# Mutating a minibinder against the small ubiquitin-related modifier

The target is the small ubiquitin-related modifier (SUMO): MSGAGEDEKKPAGDGGAHINLKVKSQDGNEVFFRIKRSTQLKKLMNAYCDRQSVDIKSIAFLFDGRRLNSEQTPDQLEMEDGDEIDAMLHQTGGFLQVV

The starting minibinder is: SMTERLAKEIVKEVMKGKPVYFENVVFSEKELEEFKRFIRKELSKYKYKELYNGPYEGRNYLVFKVGSKLPIIEIFDGEKLLRVIPYILIN

Here is the predicted structure of the unmutated complex.
Amino acid sequence: MSGAGEDEKKPAGDGGAHINLKVKSQDGNEVFFRIKRSTQLKKLMNAYCDRQSVDIKSIAFLFDGRRLNSEQTPDQLEMEDGDEIDAMLHQTGGFLQVV
Amino acid sequence: SMTERLAKEIVKEVMKGKPVYFENVVFSEKELEEFKRFIRKELSKYKYKELYNGPYEGRNYLVFKVGSKLPIIEIFDGEKLLRVIPYILIN
């Protein structure tokens, strides 16, 4: 609103075509992604699971309390910069969390 | 030095993909320049590119791209280091 009427260059890294999303797990762990609004979220989901060494089938990704479909894009979900996605482990993933 | 040790620790944690948050890390002007130099030195172990260095909305940002990953973003309020966040870039 009143944020600096003379904004200097935004330090976004890759320009304005991307948005930043945070994926937050139940244990409070956070992973930050930068993704084009037109890119299917399956790429983010795969990257998250690879990084966390978990099976994608064991993770439910939620946005605004609704389960995400891997074919959806940030644009289709009307995501904005800084939005959060919740990563929820199913029961079978619980023991991996403790180690 | 303290600035070198801090830069090493930050790069180590951030390259693991962990954000680092600070409460009372305050640099003199000289220490800030040393810190930036040590960050670049540590990042020279990787393929990196500096994307931005300077003020934005009353804070200072230092942004790098490392490999295919999104950069380490250092955010300052004056000489006070607030956070360093590694973003994973999805094409």
């Amino acid at each position: 609103m009143s944020g600096a009427g003379e904004d200097e260059k935004k330090p976004a890294g890759d320009g304005g075509a991307h948005i930043n999303l945070k994926v937050k797990s139940q244990d409070g762990n956070e992973v930050f992604f930068r993704i084009k609004r037109s890119t299917q979220l399956k790429k983010l989901m795969n990257a998250y699971c690879d990084r966390q060494s978990v099976d994608i089938k064991s993770i439910a990704f939620l946005f605004d309390g609704r389960r995400l479909n891997s074919e959806q894009t940030p644009d289709q979900l009307e995501m904005e910069d800084g939005d959060e996605i919740d990563a929820m482990l199913h029961q079978t993933g619980g023991f991996l969390q403790v180690v | 030095s303290m600035t070198e040790r801090l830069a090493k620790e930050i790069v180590k944690e951030v390259m693991k993909g962990k954000p680092v948050y600070f409460e009372n890390v305050v640099f003199s002007e000289k220490e800030l320049e040393e810190f930036k130099r040590f960050i670049r030195k540590e990042l020279s172990k990787y393929k990196y590119k500096e994307l931005y260095n300077g003020p934005y909305e009353g804070r200072n940002y230092l942004v790098f791209k490392v490999g295919s990953k999104l950069p380490i973003i250092e955010i300052f309020d004056g000489e006070k280091l607030l956070r360093v966040i590694p973003y994973i870039l999805i094409n």

All structures and outcomes here are computed predictions, plausible but unverified by measurement.

## The binder's last strand and its loops

The Y87A and N91S mutant, set against the starting design, is predicted to be a weaker binder. It removes an aromatic ring from the binder's fifth and last strand and shortens the final residue. Neither design settles convincingly on the target, so contacts cannot explain the loss. The starting design remains the incumbent, the best design so far and the parent of the next mutant.

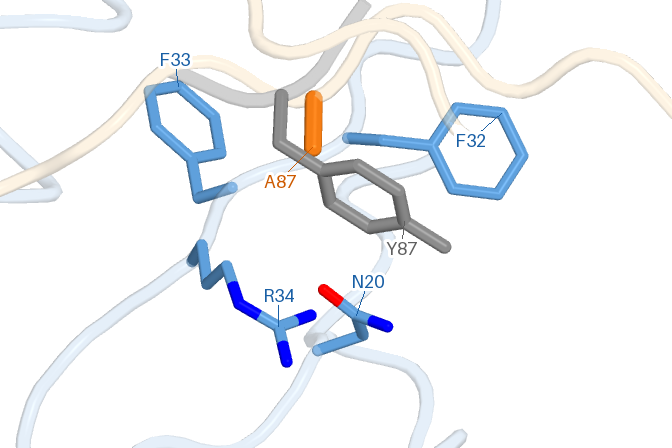
Y87A beside target N20, F32, F33 and R34, with the old side chain gray, the new one orange and target residues blue. Only one of the repeated predictions is pictured each time, with dashes for its possible hydrogen bonds; a bond that most other predictions lack is treated as absent in the text.

For I88Q, the prediction is essentially unaltered binding. This fifth-strand mutant does take up a defined position: Q88 forms backbone hydrogen bonds with target F32 and R34 and rests against target F33. Such bonds are typical of paired strands and need no particular side chain. The clearer placement brings no advantage, and I88 stays.

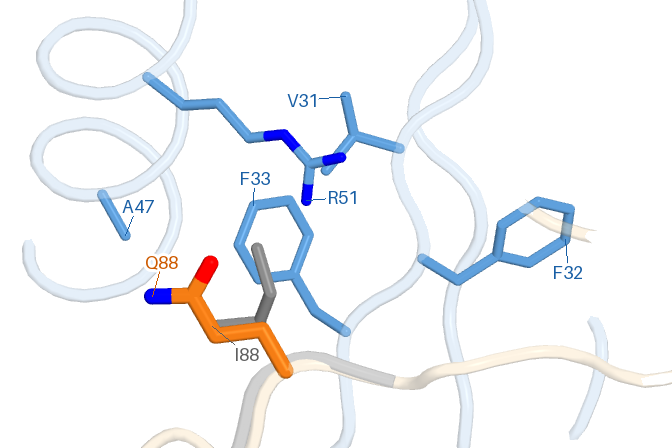
I88Q with target V31, F32, F33, A47 and R51.

Applied to the incumbent, L51F with I90T disfavors predicted binding. The first puts a ring on the binder's second strand, and the second makes its tail smaller and more polar. With no reliable placement before or after, neither can be singled out, and both are dropped.

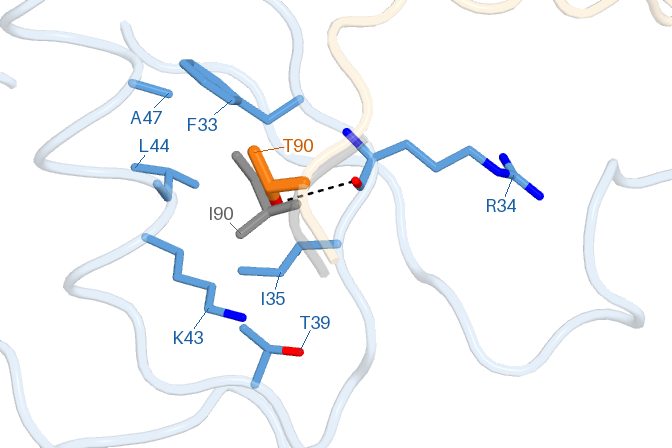
I90T amid target residues including F33, I35, K43 and L44.

In the modelled complex, K69N is an affinity-enhancing change. It replaces a long, positive side chain in a binder loop with a short, neutral amide. N69 has no lasting contact with the target, so the benefit may be indirect, perhaps through loop shape or overall charge. This mutant becomes the incumbent and, unlike its parent, has a defined position, with its fifth strand running alongside target F32 to R34.

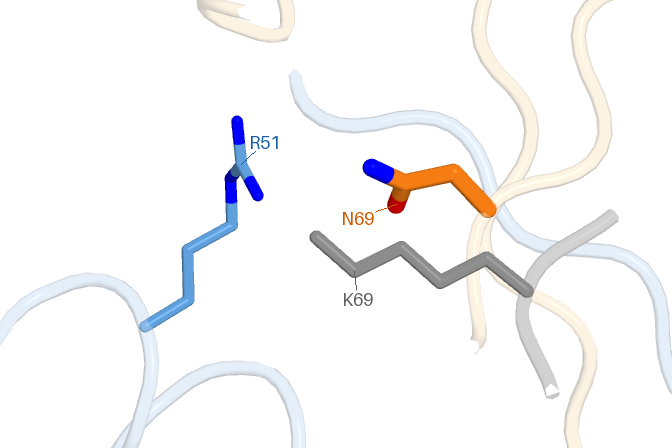
K69N with target R51.

With L89H, the predicted association seems to deteriorate. In the incumbent, L89 on the fifth strand lies against target R34, whereas the mutant cannot be placed reliably. Arginine has a hydrocarbon stem below its charged tip, and leucine may suit that surface better than a polar ring does. L89 is retained.

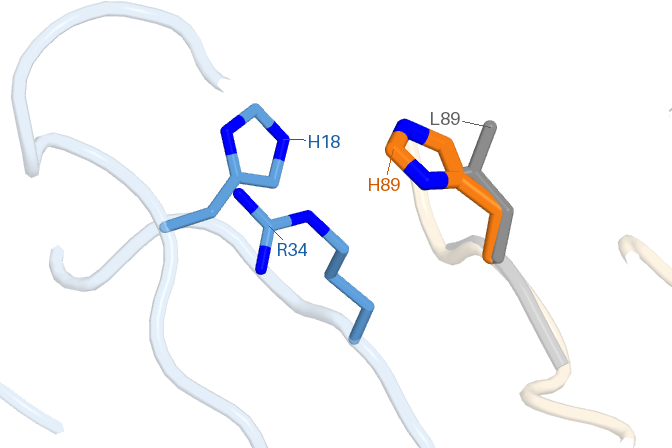
L89H with target H18 and R34.

## The target's N-terminal loop and the paired strand

Following Y61N and L70P, predicted affinity falls sharply relative to the incumbent. Binder Y61, on the third strand, lies against target P11, while L70, on the fourth, has no persistent target partner. The mutant loses its defined position and is discarded. Asparagine offers proline less surface than a ring does, and a new proline can disrupt a strand, so either mutation could be responsible.

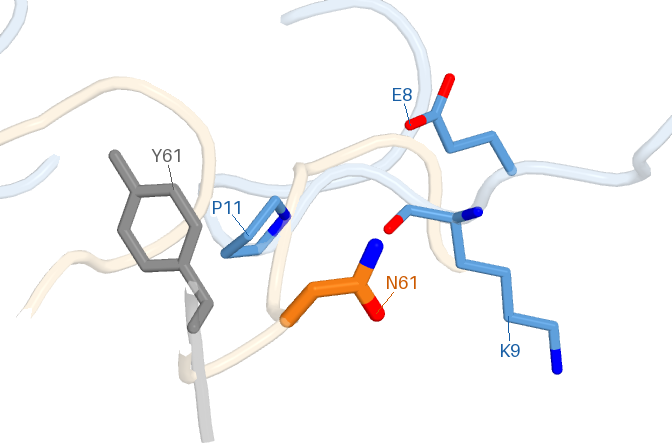
Y61N laid onto the earlier design's pose, with target E8, K9 and P11.

The P86S and N91T mutant is predicted to bind more weakly than the incumbent. Binder P86, on the fifth strand, only grazes target F32, and the terminal N91 has a backbone hydrogen bond to target K43. No dependable complex emerges for the mutant. Threonine could in principle keep a backbone bond, so the contacts offer little explanation. Neither mutation is kept.

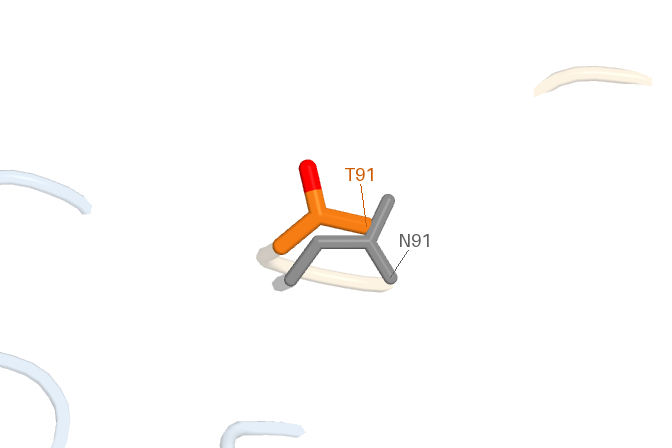
N91T, with no target residue close enough to draw.

For P86A alone, the prediction is severely impaired binding. The faint contact with target F32 seems too small to explain this, or the mutant's failure to settle on the target. Proline restricts its own backbone, and it may hold the fifth strand in a shape ready for pairing, which would also fit the loss in the mutant carrying serine here. P86 stays.

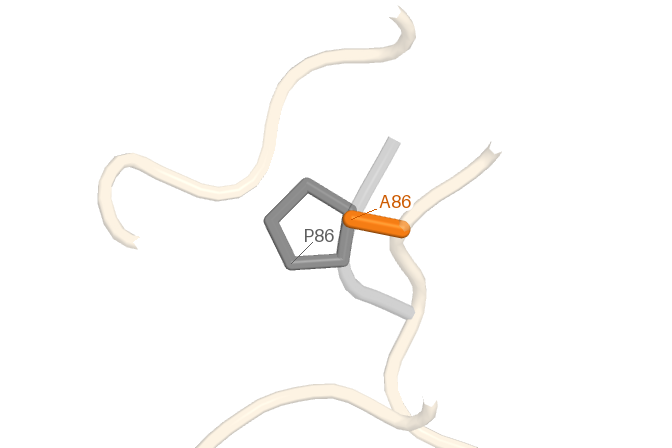
P86A, with no target residue within drawing range.

Applied to the incumbent, Y56L with Y87F strongly disfavors predicted binding. Binder Y56, on the second strand, lies across target E8, K10 and P11, while Y87 meets target N20, F32 and F33. The mutant has no reliable placement and is rejected. Leucine gives up a flat ring and phenylalanine gives up a hydroxyl, but their effects cannot be separated here.

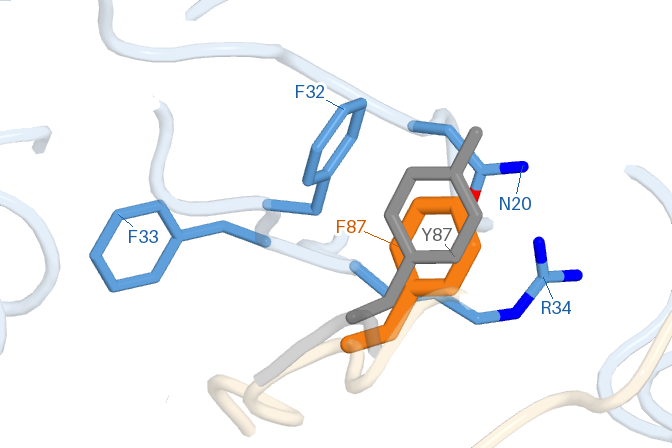
Y87F with target N20, F32, F33 and R34.

## The groove between the target's strand and helix

In the modelled complex, I88L with I90K is a strongly affinity-reducing change. Binder I88 sits against target F33 and R51, and I90 against target F33, I35, K43 and L44, so both reach between strand and helix while their backbones bond to the strand. The mutant loses this defined arrangement. Leucine lacks the beta branching that favors strands, and lysine brings charge into a largely nonpolar site. Either may hurt, and both isoleucines stay.

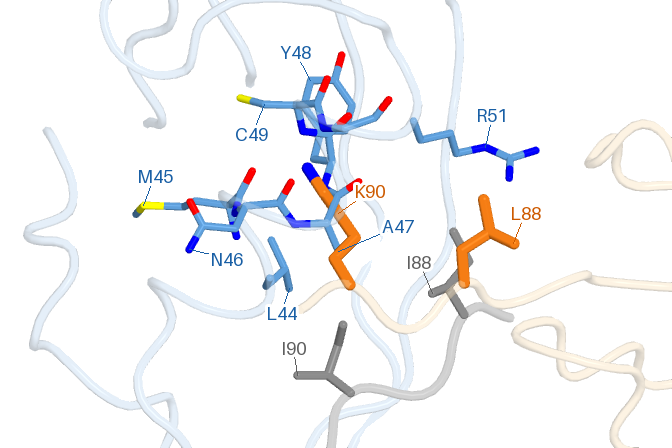
I90K and I88L laid onto the earlier design's pose, with target L44 through R51.

With I90H alone, the predicted association seems to deteriorate badly, which shows that position 90 matters in its own right. Isoleucine's contacts with target F33, I35 and L44 give way to an uncertain placement. A flat, polar ring is probably a poor substitute for a branched hydrocarbon among these neighbors, and the incumbent stands.

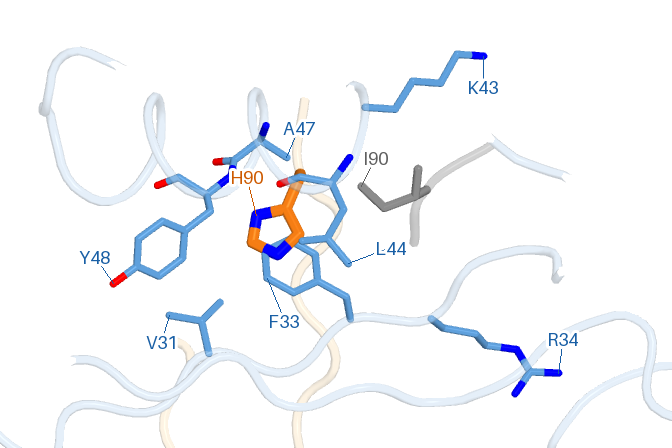
I90H laid onto the earlier design's pose, with target residues including F33, K43, L44 and A47.

Following I90D, predicted affinity again drops far below the incumbent's, and no clear complex forms. Target K43, which I90 touches, might look like a partner for aspartate, but taking a carboxylate out of water and into a greasy groove is costly. Threonine, lysine, histidine and aspartate at this position all appear in losing mutants, consistent with a need for a hydrophobic side chain. I90 remains.

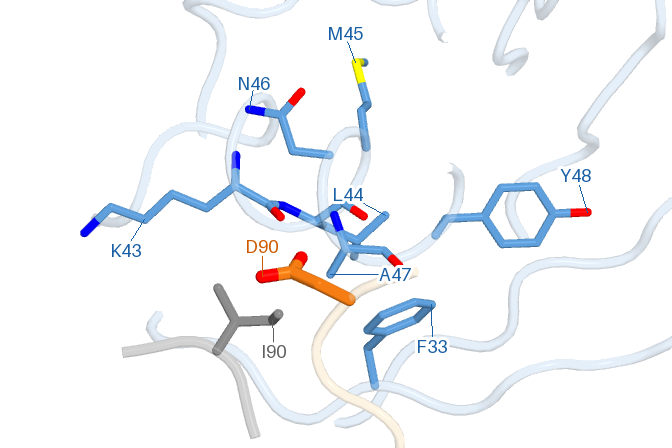
I90D laid onto the earlier design's pose, with target F33 and K43 through Y48.

## The binder's other strands and the rim of the interface

The Y52H mutant, set against the incumbent, is predicted to be a roughly equivalent binder. Y52, on the binder's second strand, touches target K9 and P11, and histidine keeps only P11. Elsewhere, binder Y61 picks up target K10, and binder Y87 lets go of target F33. A smaller ring seems sufficient beside P11, but without a gain the incumbent keeps Y52.

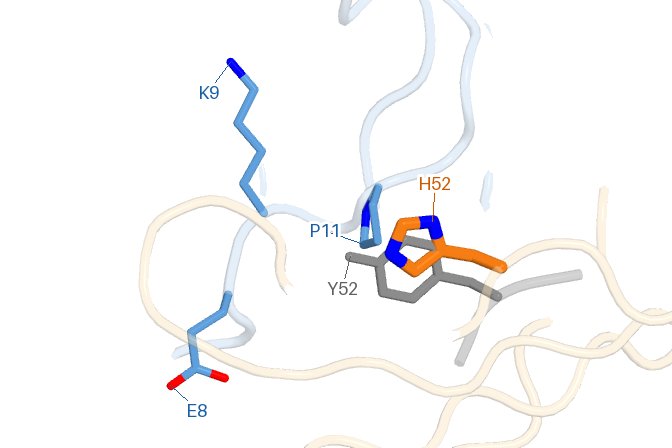
Y52H with target E8, K9 and P11.

For Y61W with P71E, the prediction is greatly improved binding. Binder W61 meets target P11 as the tyrosine does, but with a broader ring. On the fourth strand, P71 has no stable target contact, whereas E71 brushes target R34, and elsewhere binder Y21 gains a hydrogen bond to target E30. More aromatic surface, a negative charge near arginine and removal of a proline from a strand could each help, though none is isolated. Both mutations enter the incumbent.

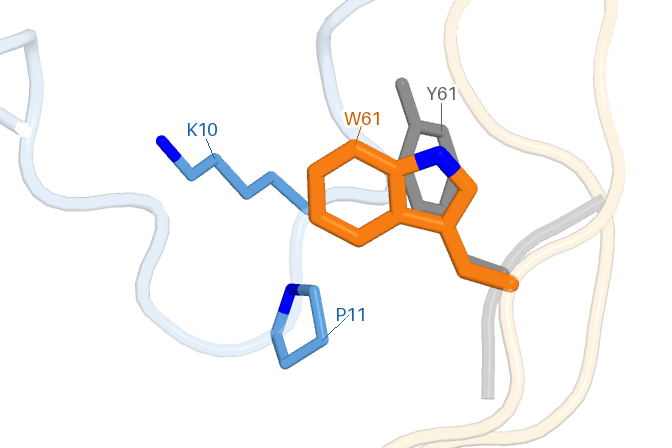
Y61W with target K10 and P11.

Applied to this new incumbent, Y52Q with Y87A strongly disfavors predicted binding. Binder Q52 loses the tyrosine's hold on target K9 and P11. A87 still touches target F32 and now meets R34, but no longer reaches N20. Ring loss at either site is a plausible cause, fitting both the tolerance of histidine at 52 and the earlier setback involving Y87A. Both tyrosines stay.

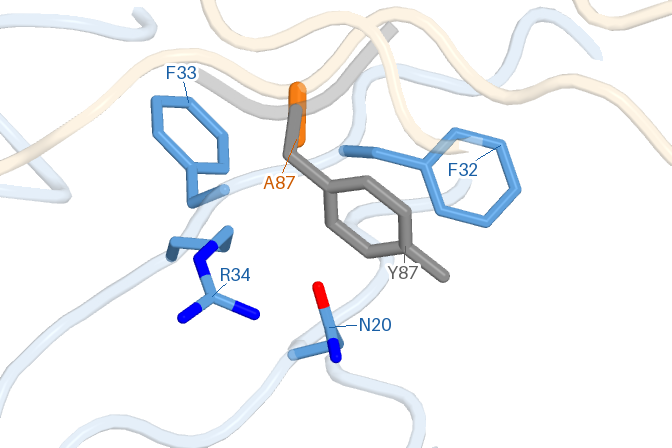
Y87A with target N20, F32, F33 and R34.

In the modelled complex, K47N with E74F is an affinity-enhancing change. Neither binder position, 47 in a loop or 74 on the fourth strand, keeps contact with the target before or after. A backbone hydrogen bond does appear between K16, in the binder's first helix, and target R51. The mutations may subtly adjust the binder's fold, although the contacts do not reveal which one matters. Both are carried forward.

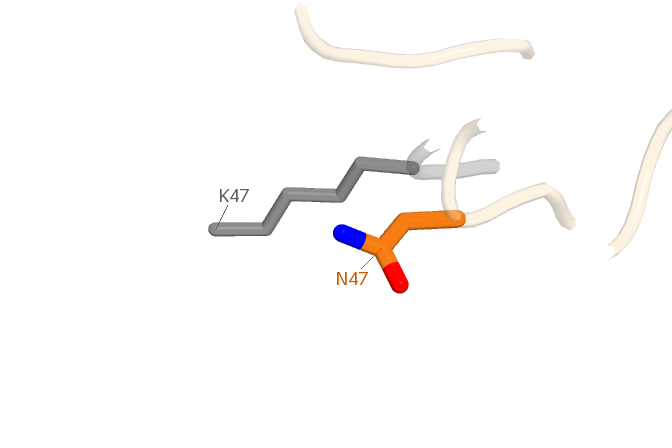
K47N, with no target residue near enough to show.

With Y21L and Y87F, the predicted association seems to deteriorate markedly. On the binder's first strand, L21 loses the hydrogen bond that Y21 makes to target E30 and finds no replacement. F87 still rests on target N20 and F32. The visible loss points toward position 21, but both mutants containing Y87F fare badly, so that hydroxyl may matter too. The incumbent is unchanged.

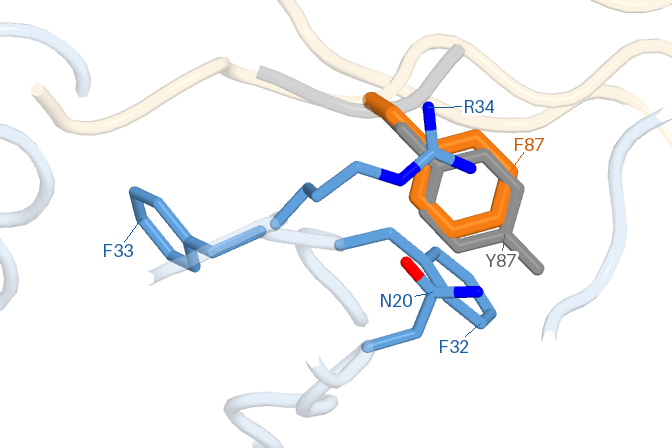
Y87F beside target N20, F32, F33 and R34.

## The whole interface

The best design overall carries K47N, Y61W, K69N, P71E and E74F. It has a confidently modelled interface and is predicted to bind far better than the starting design.

Its sequence is: SMTERLAKEIVKEVMKGKPVYFENVVFSEKELEEFKRFIRKELSKYNYKELYNGPYEGRNWLVFKVGSNLEIIFIFDGEKLLRVIPYILIN

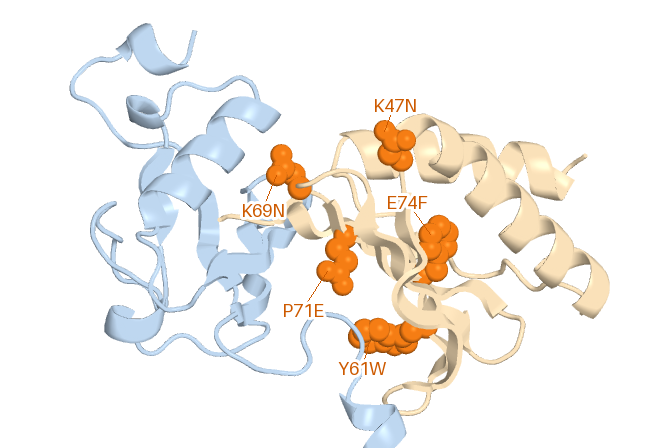
The final complex, with the target pale blue, the binder pale orange and side chains that differ from the start as orange spheres.

The predictions favor a binder that pairs a strand with target F32 to R34 and fills the adjoining groove with hydrophobic side chains. Binder I88 and I90 do both jobs. The evidence for a nonpolar residue is strongest at 90, since glutamine at 88 is tolerated in the starting design. Around them, the favored binder has leucine at 89 against target R34, tyrosine at 87 against target N20 and F32, and proline at 86, probably for backbone shape. Binder P19 and I85 also cover target F32.

They also favor rings around target P11, supplied by binder Y52, Y56 and W61, with histidine an acceptable alternative at 52. Polar contacts complete the interface: binder Y21 bonds to target E30, binder E71 forms a salt bridge with target R34 in the final design, and binder K16 and N91 make backbone hydrogen bonds to target R51 and K43, respectively. Positions with no target contact, such as 69, can still improve predicted binding.

The predictions argue against polar or charged residues at binder position 90, histidine at 89 and replacement of P86. With less certainty, because these mutations come in pairs, they also argue against proline at 70, replacing Y87, and removing the rings at 21, 52, 56 or 61.